Q: A proline sits in a helix on the surface of our target, D-ribose pyranase from Eubacteriales. How does a 94-residue minibinder meet that site?

Target: MTKSGILNPDLCSAIAEIGHTEYFVIADPGLPLPNDVKVIDLTLVRGIPSFLDTLKAVTNELVVESYVLADEMKTVSPQLHDQTCDTLKGLPRRYVPHEELKKLLKDAKAIVRTGETTSFANIILVCGVNF

Starting binder: GKIYDFTLKLKAKNGKEYTDKVKLKENEPKEKDYDGKISAYAMSWIENGKKKLALSIYDKDDHLLSTAEDISDMDAKPVLKLNGKKFTAEISQN

Here is the predicted structure of the unmutated complex.
Amino acid sequence: MTKSGILNPDLCSAIAEIGHTEYFVIADPGLPLPNDVKVIDLTLVRGIPSFLDTLKAVTNELVVESYVLADEMKTVSPQLHDQTCDTLKGLPRRYVPHEELKKLLKDAKAIVRTGETTSFANIILVCGVNF
Amino acid sequence: GKIYDFTLKLKAKNGKEYTDKVKLKENEPKEKDYDGKISAYAMSWIENGKKKLALSIYDKDDHLLSTAEDISDMDAKPVLKLNGKKFTAEISQN
């Protein structure tokens, strides 16, 4: 029996609509977001929801084949980087400078905005096939 | 952004020692690899009128081994020291 899933209907809808190789982004509140991309703003207060809780909830529902992180995350937010990689262990990843990650957002099918206060708490999930 | 000169020293518990000159451009991380076993990542930036310096060290599988940061006044030359199980490390502004 599975645990309770995602309750937010916009987030559920966005996950259901994602196709193979499309980008699903989880972002901190400071990431500049493009105007023409679907944004699901979950921000409540500082720290809530956290990046890691959001990542776990999304990846429990979404098939992910790879992911992209900012280079700066490894240096400035190393504990969150370590926890992110542990949560997604077994999946390939690549790193780009934060400025390049921002440019990739225009290609995202959906962006989830969290309340995470840790710097560079942003990830591009590259979606895989449902087996 | 401005470029600052740093010295990175790493002493492994097995006796190997490394000293590297590292140029850090503000807001740009710099990586140094040690024999494909340890990678050090350093970055300097300005936050809330303070100078920040971070050093994070990972093993070959990207597991975090040690990390620290220093916060100093803008006119200081920061020094950051790490003590890990298998190494010690120091990065300092020249």

A: Its strands and loops lie against that proline, Pro78, and the surrounding helical residues from Asp71 to Asp82, reaching Arg93 on a target strand. All structures and binding effects here are computed predictions, with nothing measured in a laboratory.

Q: Does p.Thr67Leu, in the binder's sixth strand, leave affinity intact?

A: No, predicted affinity drops sharply. Threonine rests against the target's Pro78, whereas the mutant has no reliable bound pose. Leucine may be too bulky beside that ring. The starting design remains the incumbent, the best so far.

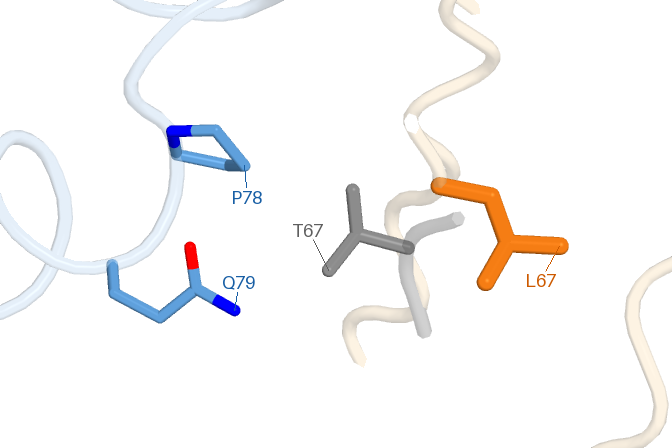
The p.Thr67Leu mutant overlaid on the earlier pose, with the old side chain gray, the new one orange, and target Pro78 and Gln79 blue. Each close-up shows one of several predicted models, with close polar atoms joined by dashes; the description keeps to bonds found in a majority of the models.

Q: How does p.Thr67Ser affect the bound state?

A: The modelled bound state is stabilised. Serine still touches the target's Pro78, while binder Asp62 stops packing against target Arg93. These contacts don't explain the gain, though a smaller side chain may fit more easily. Ser67 is carried forward.

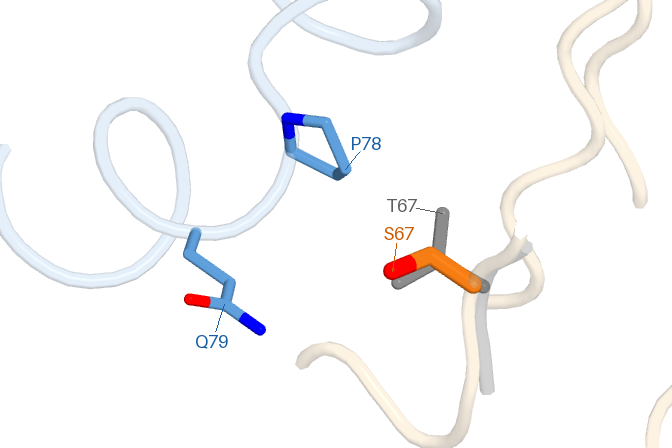
The p.Thr67Ser replacement beside target Pro78 and Gln79.

Q: What does p.Tyr41Gln, in the fourth strand, do to complex formation?

A: It is predicted to be strongly disfavoured. Tyrosine hydrogen-bonds to the target's Lys74 and lies against Lys74 and Thr75. Glutamine gives no convincing complex, perhaps because a flexible amide cannot supply a ring's flat surface.

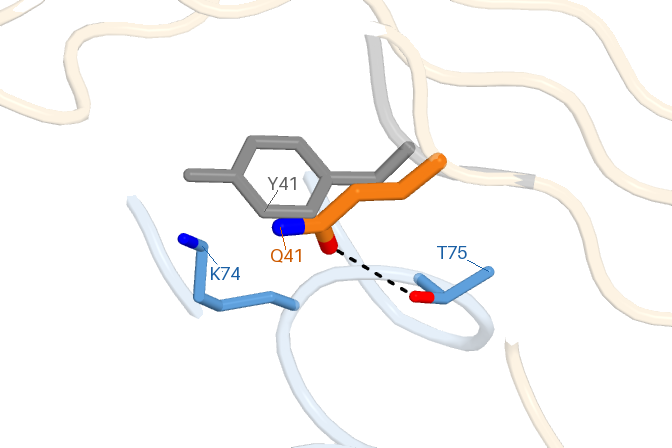
The p.Tyr41Gln replacement beside target Lys74 and Thr75.

Q: Up, down or flat: binding after the loop replacement p.Leu64Phe?

A: Far down, in the prediction. Leucine nestles against the target's Pro78, Gln79 and Asp82, and its backbone hydrogen-bonds to Asp82. The mutant cannot be placed reliably, suggesting that phenylalanine's rigid ring fits this spot poorly.

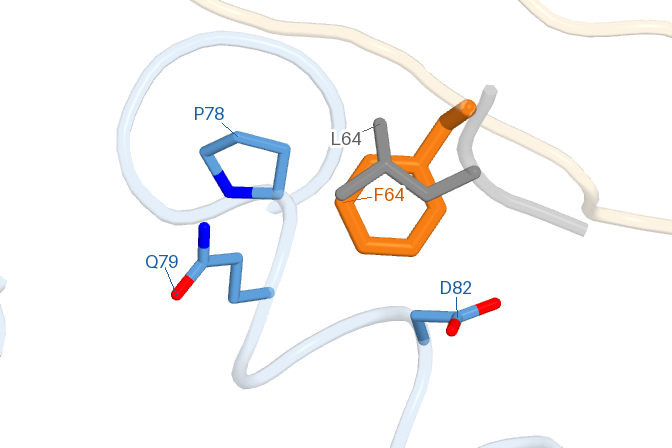
The p.Leu64Phe mutant overlaid on the earlier pose, with target Pro78, Gln79 and Asp82.

Q: Is p.Ser56Ala, in the fifth strand, worse at binding than the incumbent?

A: No, it is predicted to be better. Serine touches the target's Thr75 and Pro78 and hydrogen-bonds to the Thr75 backbone. Alanine keeps only the Pro78 contact. Possibly that bond doesn't repay the cost of stripping water from the hydroxyl. Ala56 joins Ser67 in the incumbent.

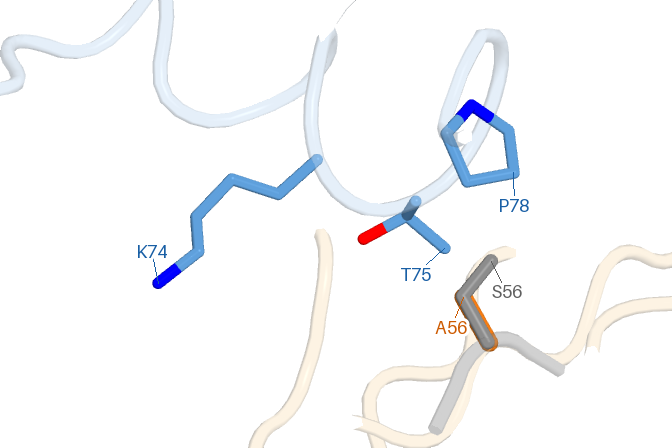
The p.Ser56Ala replacement beside target Lys74, Thr75 and Pro78.

Q: Does p.Pro29Ala, in a loop, make a stronger binder or a weaker one?

A: A much weaker one, as modelled. Proline leans on the target's Asp71 and Glu72, while alanine makes no lasting contact. The proline ring probably both supplies surface and stiffens the loop.

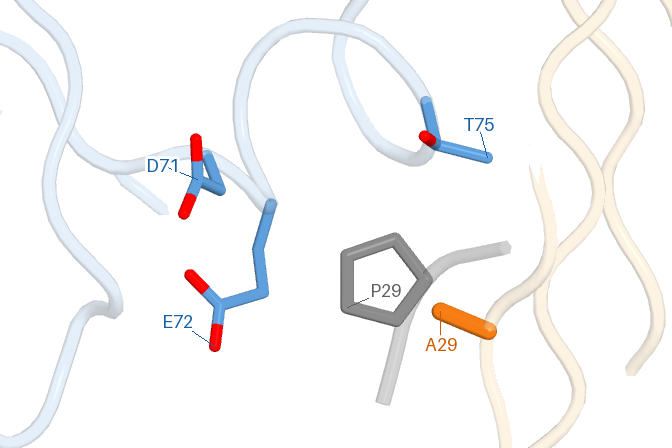
The p.Pro29Ala replacement beside target Asp71, Glu72 and Thr75.

Q: Does affinity survive p.Leu64Asn?

A: No, computed affinity falls steeply, and no dependable pose emerges. Asparagine is close to leucine in size but polar, so the packing against target Pro78, Gln79 and Asp82 seems to need hydrocarbon as well as a suitable shape.

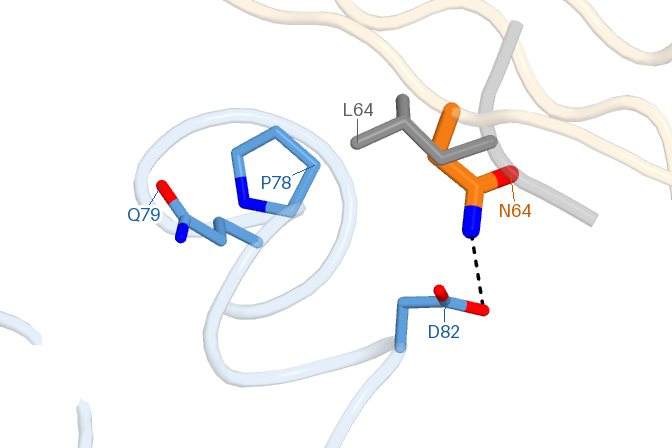
The p.Leu64Asn replacement beside target Pro78, Gln79 and Asp82.

Q: How would you characterise the bound state with p.Pro29Lys?

A: Greatly destabilised, according to the prediction. Lysine forms a salt bridge with the target's Asp71, but proline's packing against Asp71 and Glu72 is gone. Complementary charge apparently cannot make up for the compact, rigid ring.

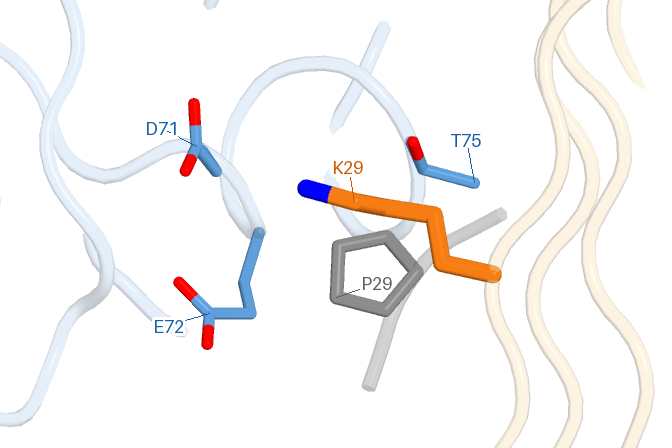
The p.Pro29Lys replacement beside target Asp71, Glu72 and Thr75.

Q: What is the forecast for complex formation with p.Tyr58Gln, in the fifth strand?

A: It is expected to be heavily disfavoured. Tyrosine lies against the target's Lys74 and His81, hydrogen-bonding to His81 and to the Lys74 backbone. With glutamine the pose is uncertain; its amide can hydrogen-bond but probably lacks the reach and packing surface.

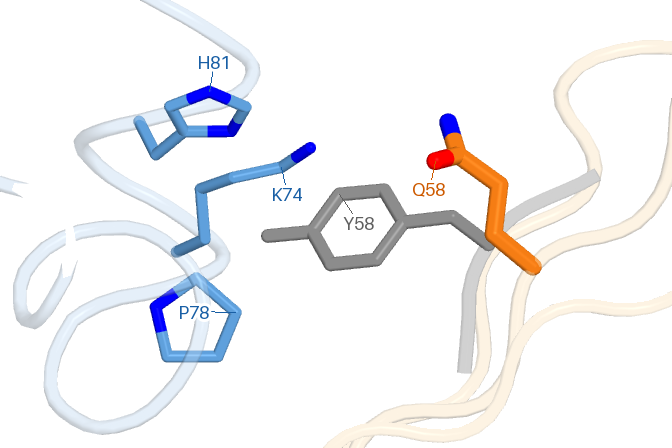
The p.Tyr58Gln mutant overlaid on the earlier pose, with target Lys74, Pro78 and His81.

Q: Which way does binding move with p.Met43His, in the fourth strand?

A: Predicted binding goes sharply down. Methionine stretches along the target's Glu72, Thr75 and Val76, whereas histidine yields no trustworthy complex. A stiff, polar ring may be unable to follow that surface.

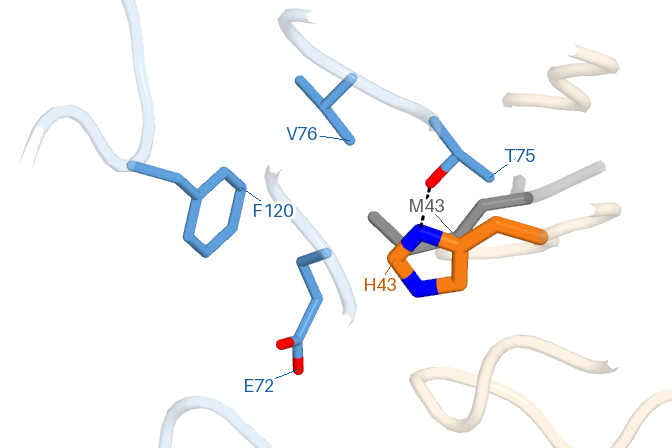
The p.Met43His replacement with target Glu72, Thr75, Val76 and Phe120.

Q: Is the p.Leu64His mutant worse than the incumbent?

A: Yes, its computed binding is far worse. Leucine's fit against target Pro78, Gln79 and Asp82 gives way to an unresolved pose. Histidine plausibly combines phenylalanine's awkward flatness with asparagine's polarity.

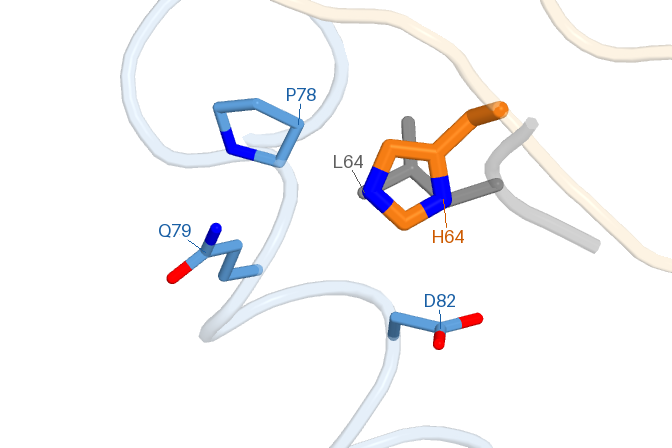
The p.Leu64His mutant overlaid on the earlier pose, with target Pro78, Gln79 and Asp82.

Q: Stronger or weaker with p.Tyr58Glu?

A: Much weaker, by prediction, with no credible bound arrangement. Like glutamine, glutamate removes the ring spanning target Lys74 and His81, and a negative charge near that lysine appears to be no substitute.

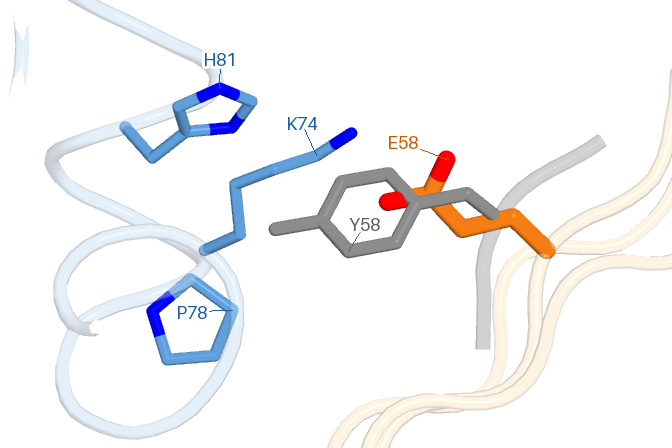
The p.Tyr58Glu mutant overlaid on the earlier pose, with target Lys74, Pro78 and His81.

Q: Does p.Tyr41His leave affinity unchanged?

A: No, predicted affinity actually increases. Histidine gives up the hydrogen bond to target Lys74 but still lies against Lys74 and Thr75. Given glutamine's result, a ring seems to matter more than that bond. Elsewhere, binder Ser67 gains a hydrogen bond to target Gln79, binder Met43 loses touch with target Glu72 and Thr75, and binder Ala54 also leaves Thr75. The gain may therefore involve a small resettling. The incumbent now carries His41, Ala56 and Ser67.

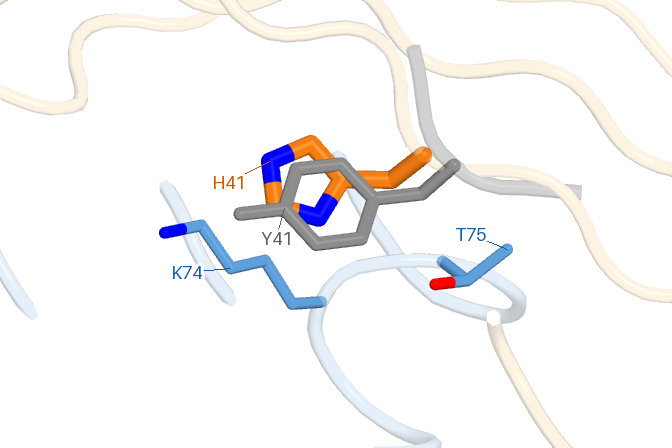
The p.Tyr41His replacement beside target Lys74 and Thr75.

Q: What is the impact of the loop replacement p.Asp62Ile on the bound state?

A: The modelled bound state is severely destabilised. In the incumbent, aspartate forms salt bridges with target Lys74 and Arg93; the mutant has no reliable pose. Isoleucine removes the charge, but it also branches next to the backbone, which may strain the loop.

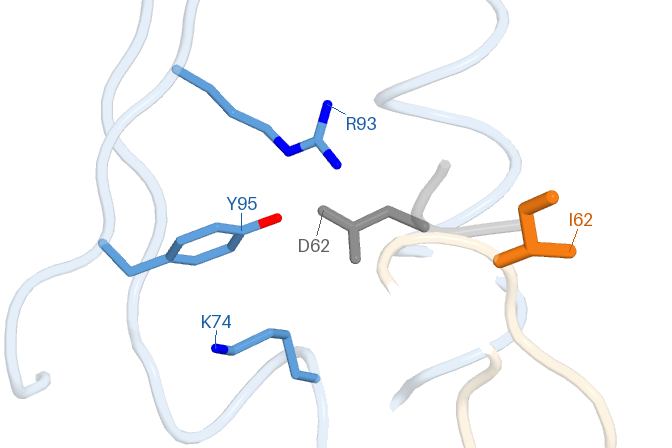
The p.Asp62Ile replacement beside target Lys74, Arg93 and Tyr95.

Q: And complex formation with p.His63Tyr, in the same loop?

A: It is predicted to be strongly disfavoured. Histidine only grazes target Asp82, while tyrosine presses against Pro78 and Asp82. Binder Met43 regains target Glu72, and binder Asp61 forms a salt bridge with target Arg93. However, binder Asp62 loses both salt bridges, and binder Leu64 comes off target Pro78. The larger ring seems to gain contacts by displacing its neighbours.

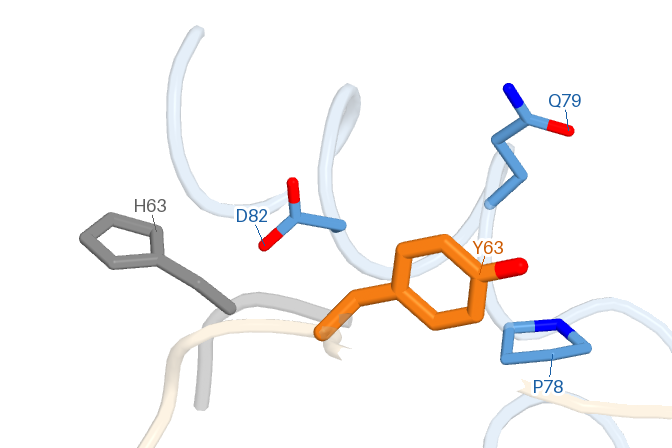
The p.His63Tyr replacement, with the old binder overlaid on the new pose near target Pro78, Gln79 and Asp82.

Q: Up, down or flat after p.Asp62Leu?

A: About flat, as computed, so the incumbent stays. Leucine trades the salt bridges with target Lys74 and Arg93 for packing against target Tyr95, while binder Met43 and Ala54 regain target Thr75. That packing may offset the lost charge, which points to shape as isoleucine's problem.

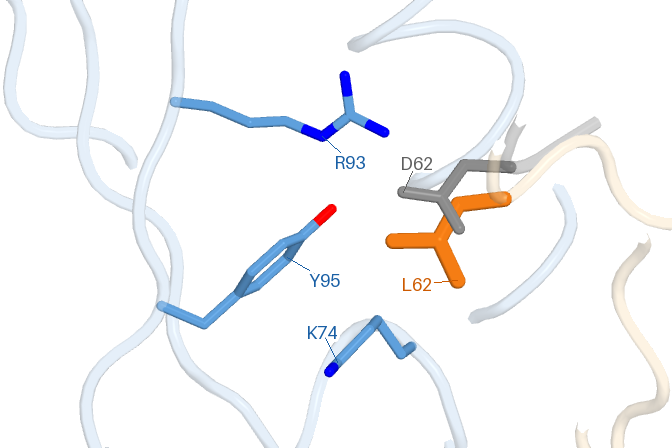
The p.Asp62Leu replacement beside target Lys74, Arg93 and Tyr95.

Q: Which design ranks highest overall?

A: The p.Tyr41His + p.Ser56Ala + p.Thr67Ser mutant, which has a confidently modelled interface and is predicted to bind far better than the start.

Its sequence: GKIYDFTLKLKAKNGKEYTDKVKLKENEPKEKDYDGKISAHAMSWIENGKKKLALAIYDKDDHLLSSAEDISDMDAKPVLKLNGKKFTAEISQN

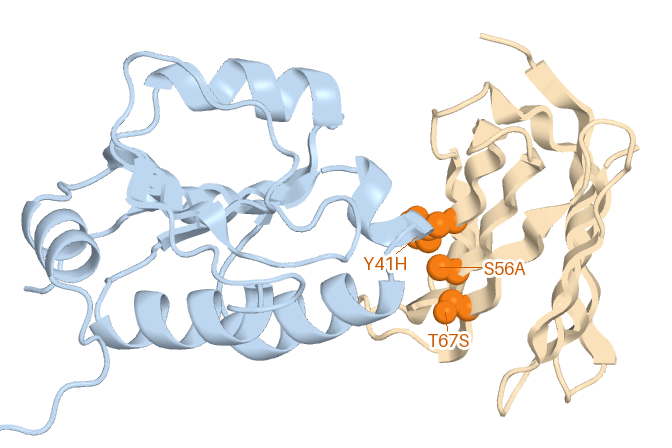
The whole final complex, with the target pale blue, the binder pale orange, and the side chains changed by p.Tyr41His + p.Ser56Ala + p.Thr67Ser as orange spheres.

Q: What does this target want from a binder?

A: The predictions favour a close fit around its Pro78, with small side chains at binder positions 56 and 67 and leucine at 64. They favour rings at its Lys74: binder Tyr58, which also reaches target His81, and histidine ahead of tyrosine at 41. Binder Pro29 suits target Asp71 and Glu72, while binder Met43 and Trp45 cover target Val76, although the tryptophan is never varied. Binder position 62 accepts either aspartate for salt bridges or leucine for packing.

On the binder, the predictions argue against extra bulk at 63 or 67, aromatic or polar residues at 64, histidine at 43, isoleucine at 62, and removing the rings at 29, 41 or 58. Throughout, they appear to reward fit more than any single hydrogen bond or charge pair.